Editing a nanobody against a Dietzia cupin domain

The surface covered by the binder is a patch of strands and neighboring loops on a cupin type-2 domain-containing protein from Dietzia. It includes a glycine-rich loop, a pair of isoleucines, a tyrosine, and an arginine among several acidic side chains. The binder is a nanobody of 118 residues.

Target sequence: MTFREITIEPGAGTGEHCHYGQLIAVVEQGELTHYADIHPGGVHVYSAGESIIEGAGYPHEGRNEGDEDVVLMVTYVIPEGKPLAETDLANCDH

Starting nanobody: EVQLQESGGGLVQAGGSLRLSCAASGSISSFSRMGWYRQAPGKQREVVAVIYSSGRTLYVDSVKGRFTISRDNAKNTVYLQMNSLKPEDTAVYYCNVEPPEWLSKGEWGKGTLVTVSS

Every binding outcome here is computed from the interface of a predicted structure, and nothing is measured. Numbering runs sequentially along each chain, with no antibody scheme. Each candidate is made from the baseline, the best design so far, and compared with it.

The first candidate is Y52→L + Y59→I, both in the binder's CDR2. Per the model, the pair probably lowers affinity for the target. In the baseline, Y52 rests against target E16 and E61 and hydrogen bonds to E61, while Y59 only grazes target G41. The variant cannot be placed with confidence. Leucine's lack of a hydroxyl is a plausible cause, though the effects of the edits cannot be separated. Neither is kept.

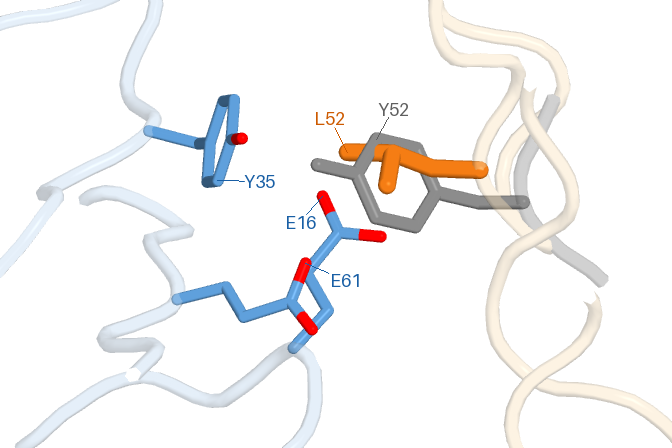
Y52→L beside target E16, Y35 and E61, with the old side chain gray, the new one orange and target residues blue. In every panel, a dashed line is a polar contact in that particular model; a bond that most other predictions lack is treated as absent in the text.

Upon R56→S in CDR2, the complex is predicted to form about as readily as before. The arginine makes salt bridges to target E16 and D37, whereas serine finds no lasting partner, and binder Y52 stops packing against target E61. These bridges apparently add little net stability, as can happen when charged groups are equally well served by water. The baseline keeps R56.

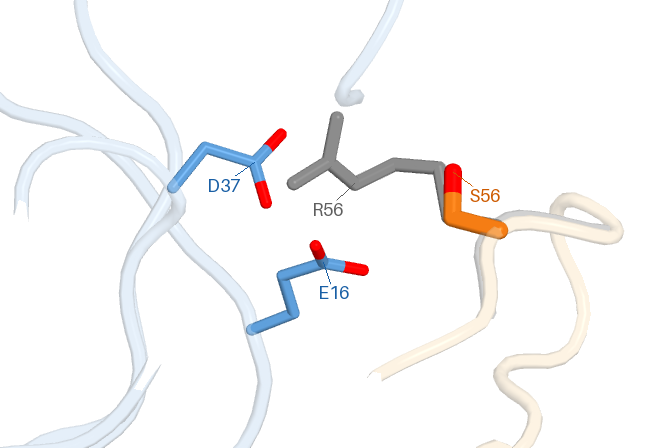
R56→S with target E16 and D37.

The modeled complex suggests that L103→F, in CDR3, loosens binding relative to the baseline. Leucine lies against I8 on a target strand, and its backbone hydrogen bonds to that of target G13. With phenylalanine, no dependable binding geometry emerges. The larger, rigid ring may fit poorly where the main chains come so close. L103 stays.

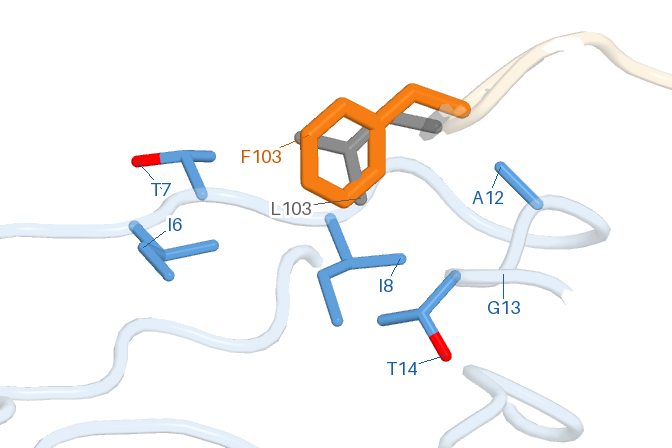
L103→F near target I6, I8, G13 and T14.

Carrying S54→I + S104→N, the binder is expected to attach less firmly. S54 in CDR2 only brushes target E16, and S104 in CDR3 sits just within reach of target G11, A12 and G13. The variant's placement is uncertain, and such faint starting contacts do not explain the loss or show which edit causes it. Both are dropped.

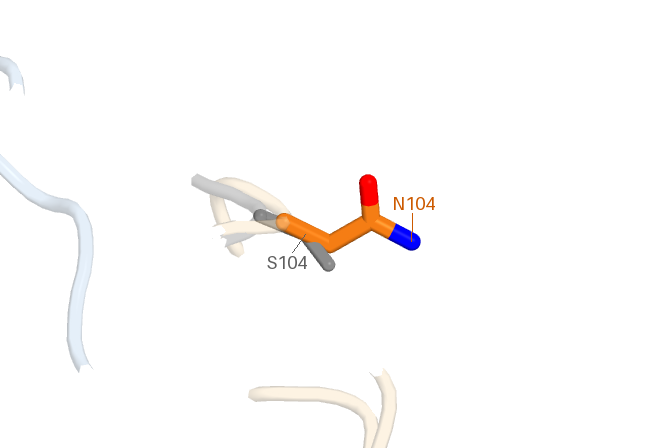
S104→N, with no target residue close enough to be drawn.

Next is S104→V on its own, which leaves predicted binding about where it was. Valine skims target A12 and G13, much as serine does. Elsewhere, binder E98 gives up its hydrogen bond to the backbone of target G13 and settles against target R63. Position 104 seems peripheral enough to accept this small nonpolar group, and the baseline is unchanged.

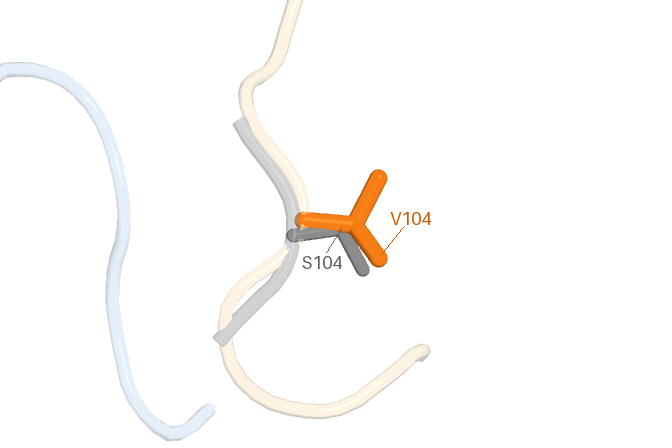
S104→V, with no target residue within drawing range.

The interaction made by the L58→W variant roughly keeps the computed strength of the baseline. At this CDR2 position, tryptophan covers the same target residues as leucine, Y35 and G42. Binder R56 gains contact with target P59, while binder R33 loses its hydrogen bond to target Y35 and binder K105 leaves target A12. The extra bulk reaches no new partner itself, and the edit is not adopted.

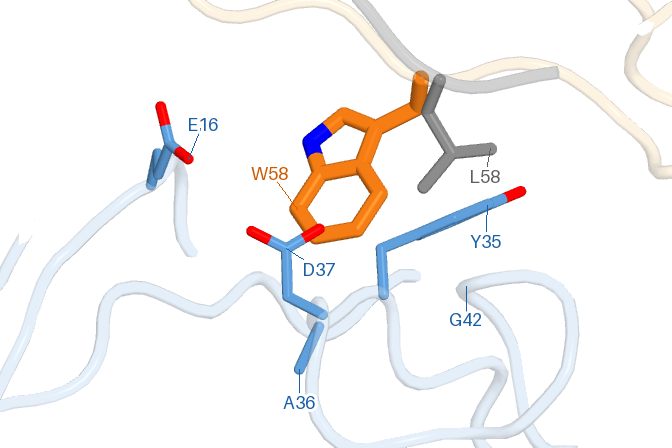
L58→W with target E16, Y35, D37 and G42.

Per the model, L103→H probably reduces affinity. Leucine's contact with target I8 and its backbone bond to target G13 give way to a complex too uncertain to interpret. Histidine is polar, but nonpolar phenylalanine also falls short here, so the site may prefer an aliphatic shape to a flat ring. Leucine is retained.

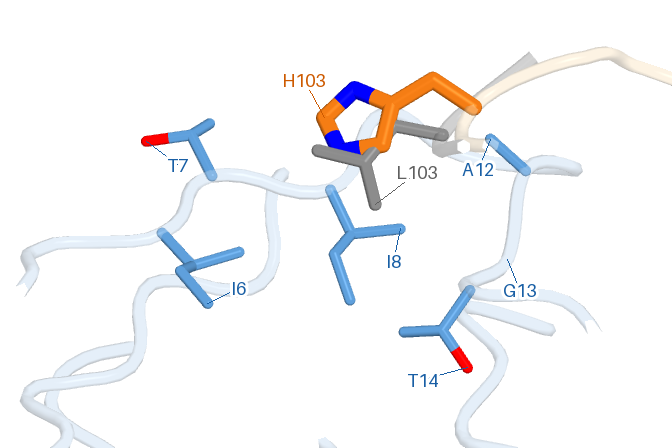
L103→H near target I6, I8, G13 and T14.

Upon R33→F in CDR1, the complex is predicted to form far less readily. R33 makes a salt bridge with target E61, hydrogen bonds to target Y35, and lies along E61 and target R63, despite sharing the latter's charge. Phenylalanine offers neither charge nor a hydrogen bond donor, which may be why the variant finds no convincing position on this polar patch. R33 stays.

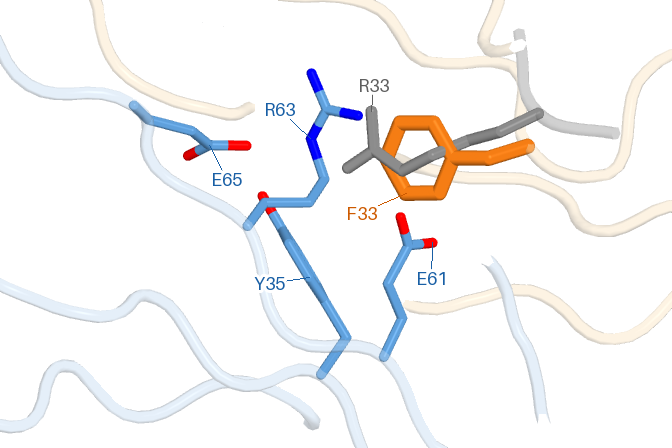
R33→F among target Y35, E61, R63 and E65.

The modeled complex suggests that T57→I + G106→D tightens binding over the baseline. Position 57 in CDR2 has no consistent target contact before or after. In CDR3, G106 hardly reaches target G11, whereas D106 rests on it, shares a backbone hydrogen bond with it, and forms a salt bridge to target R63. Binder S54 gains a hydrogen bond to target E16, and binder K105 trades target A12 for P10. Binder R33 no longer packs against target E61, and binder E98 loses its bond to target G13. Pairing an acid with R63 is an attractive explanation, although D106 is not tested alone. Both edits enter the baseline.

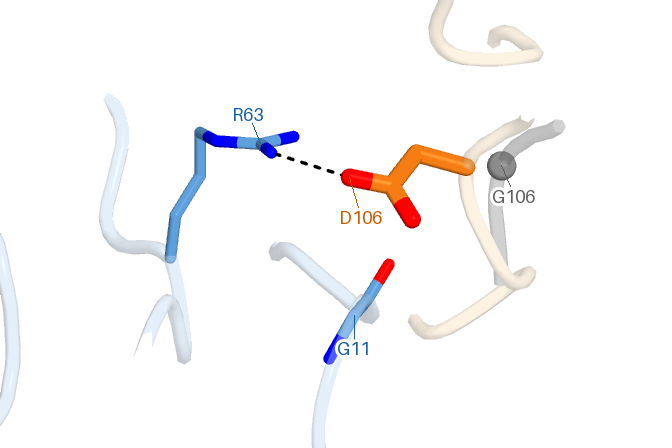
G106→D with target G11 and R63.

Carrying Y52→I + K105→V, the binder is expected to attach much less firmly. Y52 contacts target E16 and hydrogen bonds to E61, while K105 in CDR3 runs along target E9, P10 and G11 and pairs its charge with E9. Neither nonpolar replacement can make those polar interactions, and the variant has no reliable docked arrangement. Either edit or both could be responsible, and neither is kept.

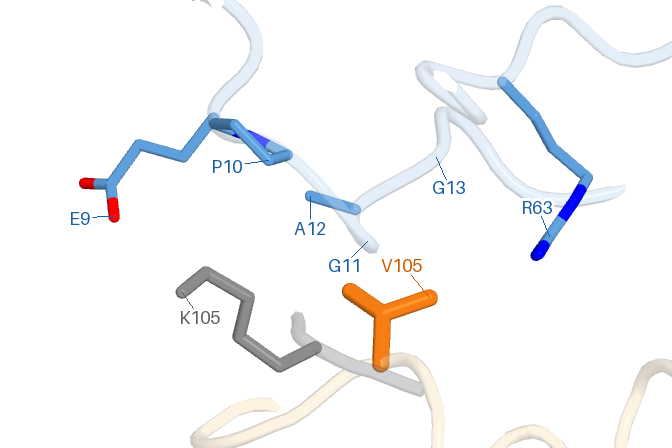
K105→V, laid onto the earlier design's pose, with target E9, P10, G11 and R63.

The next candidate, W102→F + S104→A, improves predicted binding. In CDR3, the smaller ring of F102 still covers target I6 and T14, and A104 stays at the fringe of the target's G11 to G13 loop. Between them, binder L103 gains contact with T14. Binder framework residues Y37 and V47 lose contacts with target Y35, and binder K105 leaves target P10. The smaller side chains may let CDR3 seat more closely, but the credit belongs to the pair. Both are carried forward.

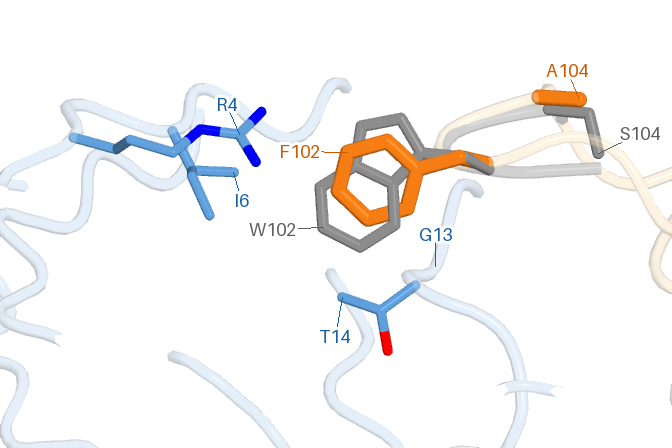
W102→F + S104→A with target R4, I6, G13 and T14.

The interaction made by the K105→Y variant loses computed strength against this baseline. Lysine's salt bridge to target E9 becomes a hydrogen bond, and the ring spreads over target E9, G11 and A12. Binder S32 gains a bond to the backbone of target E16, but binder R33 and S54 lose their hydrogen bonds to target Y35 and E16, and binder L103 leaves target T14. Broader contact apparently does not repay the lost charge pair and these shifts. K105 stays.

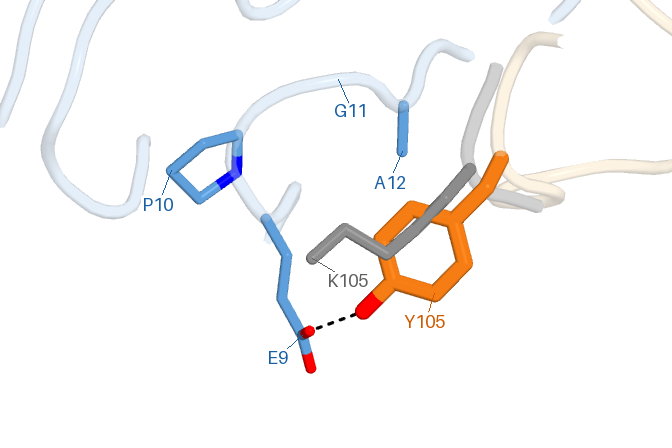
K105→Y along target E9, P10, G11 and A12.

Per the model, Y52→H probably lowers affinity by a wide margin. Histidine still touches target E16 and hydrogen bonds to E61, but lacks tyrosine's packing against E61. Binder R33 also loses its hold on target Y35, and binder L103 its contact with target T14. The hydrogen bond alone seems insufficient, suggesting that the size and reach of the tyrosine ring matter too. The edit is discarded.

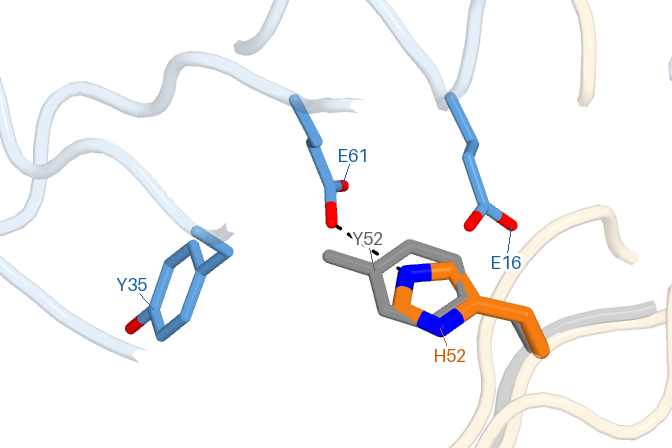
Y52→H beside target E16, Y35 and E61.

Upon R33→L, the modeled complex forms far less readily. In the current baseline, R33 bridges to target E61 and E65, hydrogen bonds to Y35, and lies against Y35 and R63. The leucine variant cannot be docked with any certainty. With aromatic and aliphatic replacements both faring badly, the likely requirement is a long, positively charged side chain that reaches the glutamates. R33 remains.

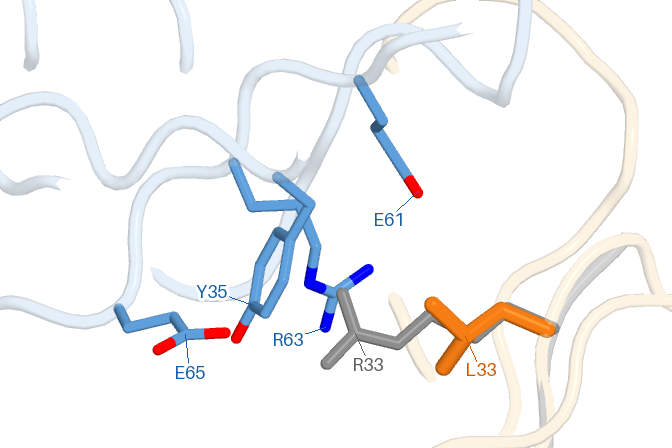
R33→L among target Y35, E61, R63 and E65.

The modeled complex suggests that L58→Y binds more tightly than the baseline. Tyrosine preserves leucine's contacts with target Y35 and G42 and extends to V43 on a target strand, although binder R33 loses its hydrogen bond to Y35. Tryptophan, tried on an earlier baseline, makes no V43 contact, so the benefit probably reflects ring shape and placement more than size. Y58 joins the baseline.

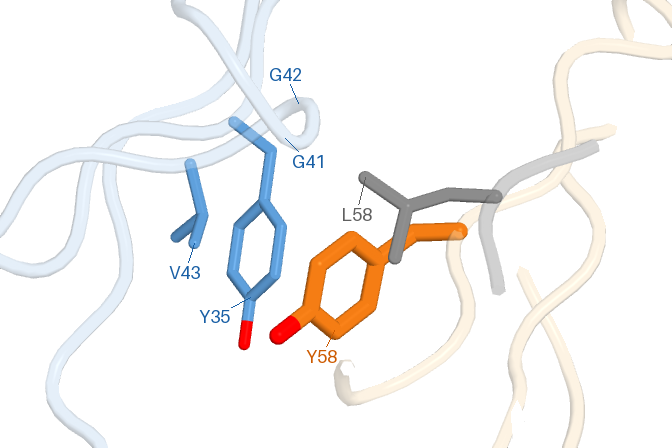
L58→Y with target Y35, G41, G42 and V43.

Carrying S54→W, the binder is predicted to attach far less firmly. Serine's hydrogen bond to target E16 is replaced by packing against target E16, P59, H60 and L89, and binder S32, Y52 and S53 pick up contacts too. However, the salt bridges from binder R33 to target E61 and from binder R56 to E16 disappear, and binder Y58 lifts off target G42. The bulky ring seems to gain its contacts by disturbing the surrounding interface. S54 is kept.

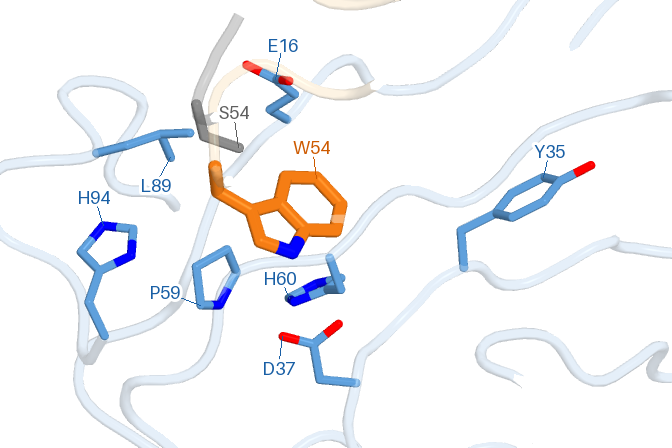
S54→W near target E16, P59, H60 and L89.

The next edit, Y52→N, greatly impairs predicted binding. Asparagine still meets target E16 but neither packs against nor hydrogen bonds to target E61, and binder Y58 loses target G42. The side chain is probably too short to span the glutamates, which agrees with the histidine result: polarity does not substitute for the full tyrosine. The baseline stands.

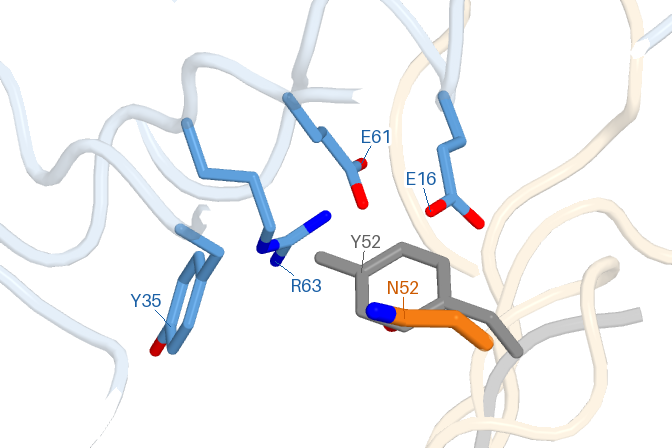
Y52→N beside target E16, Y35, E61 and R63.

The interaction made by the Y58→K variant is computed to be much weaker than the baseline's. Tyrosine lies across target Y35, G42 and V43, while the lysine variant yields no trustworthy model of the complex. Leucine, tryptophan and tyrosine are all accommodated here, suggesting that this uncharged patch needs more nonpolar surface than a flexible, charged chain provides. Y58 stays.

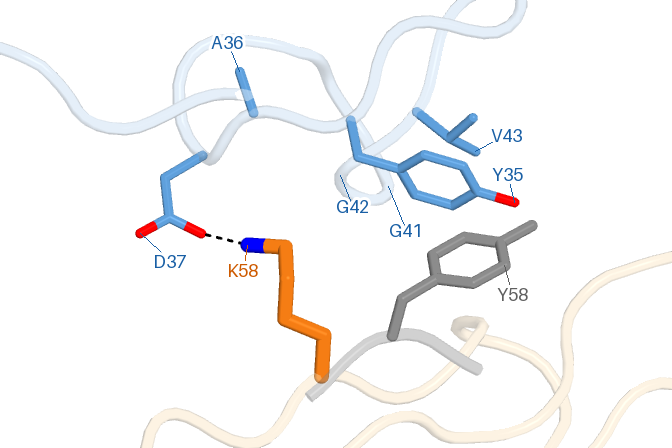
Y58→K with target Y35, D37, G42 and V43.

Per the model, L103→E probably lowers affinity sharply. The backbone hydrogen bond to target G13 survives, but leucine's packing against target I6, I8 and T14 is gone, as is binder Y58's contact with target G42. A carboxylate is costly to bury beside isoleucines, and the main-chain bond apparently cannot compensate. L103 is retained.

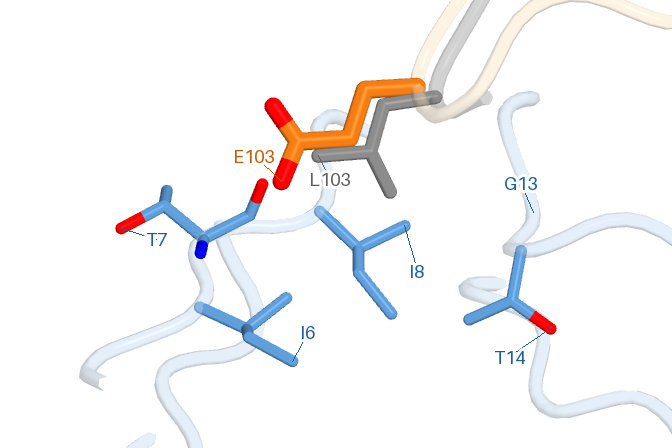
L103→E near target I6, I8, G13 and T14.

The best design overall carries T57→I + L58→Y + W102→F + S104→A + G106→D. It is predicted to bind far better than the starting nanobody, and its interface is modeled with confidence.

Final sequence: EVQLQESGGGLVQAGGSLRLSCAASGSISSFSRMGWYRQAPGKQREVVAVIYSSGRIYYVDSVKGRFTISRDNAKNTVYLQMNSLKPEDTAVYYCNVEPPEFLAKDEWGKGTLVTVSS

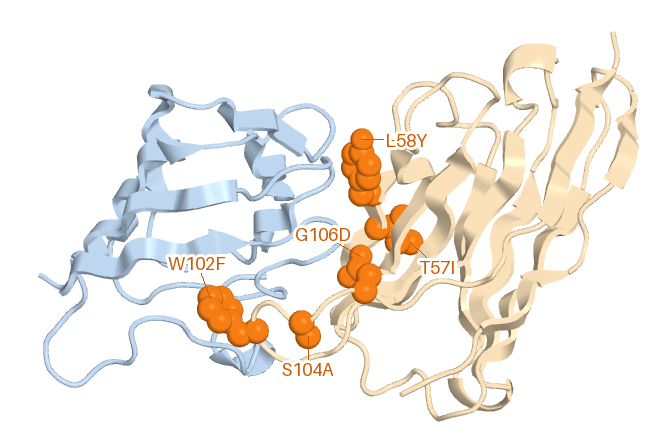
The whole final complex, with the target pale blue, the binder pale orange and the side chains that differ from the start as orange spheres.

On the charged part of this target, the predictions favor a binder with arginine at 33, reaching target E61 and E65, and tyrosine at 52, spanning target E16 and E61. Binder Y37 hydrogen bonds to target R63 and E65, and binder E98 and D106 pair with R63, though the benefit of D106 is seen only together with I57. Lysine at 105 suits target E9 and a small serine at 54 suits target E16, whereas the salt bridges of binder R56 appear dispensable in the starting design.

On the less polar parts, the predictions favor tyrosine at binder position 58, over target Y35, G42 and V43, and leucine at 103, against target I6, I8 and T14 with its backbone bonded to G13. Beside it, F102 and A104 are favored as a pair. They argue against nonpolar replacements at 33, smaller substitutes for tyrosine at 52, lysine at 58, rings or an acid at 103, and large aromatics at 54 or 105 that add contact at the expense of established polar interactions.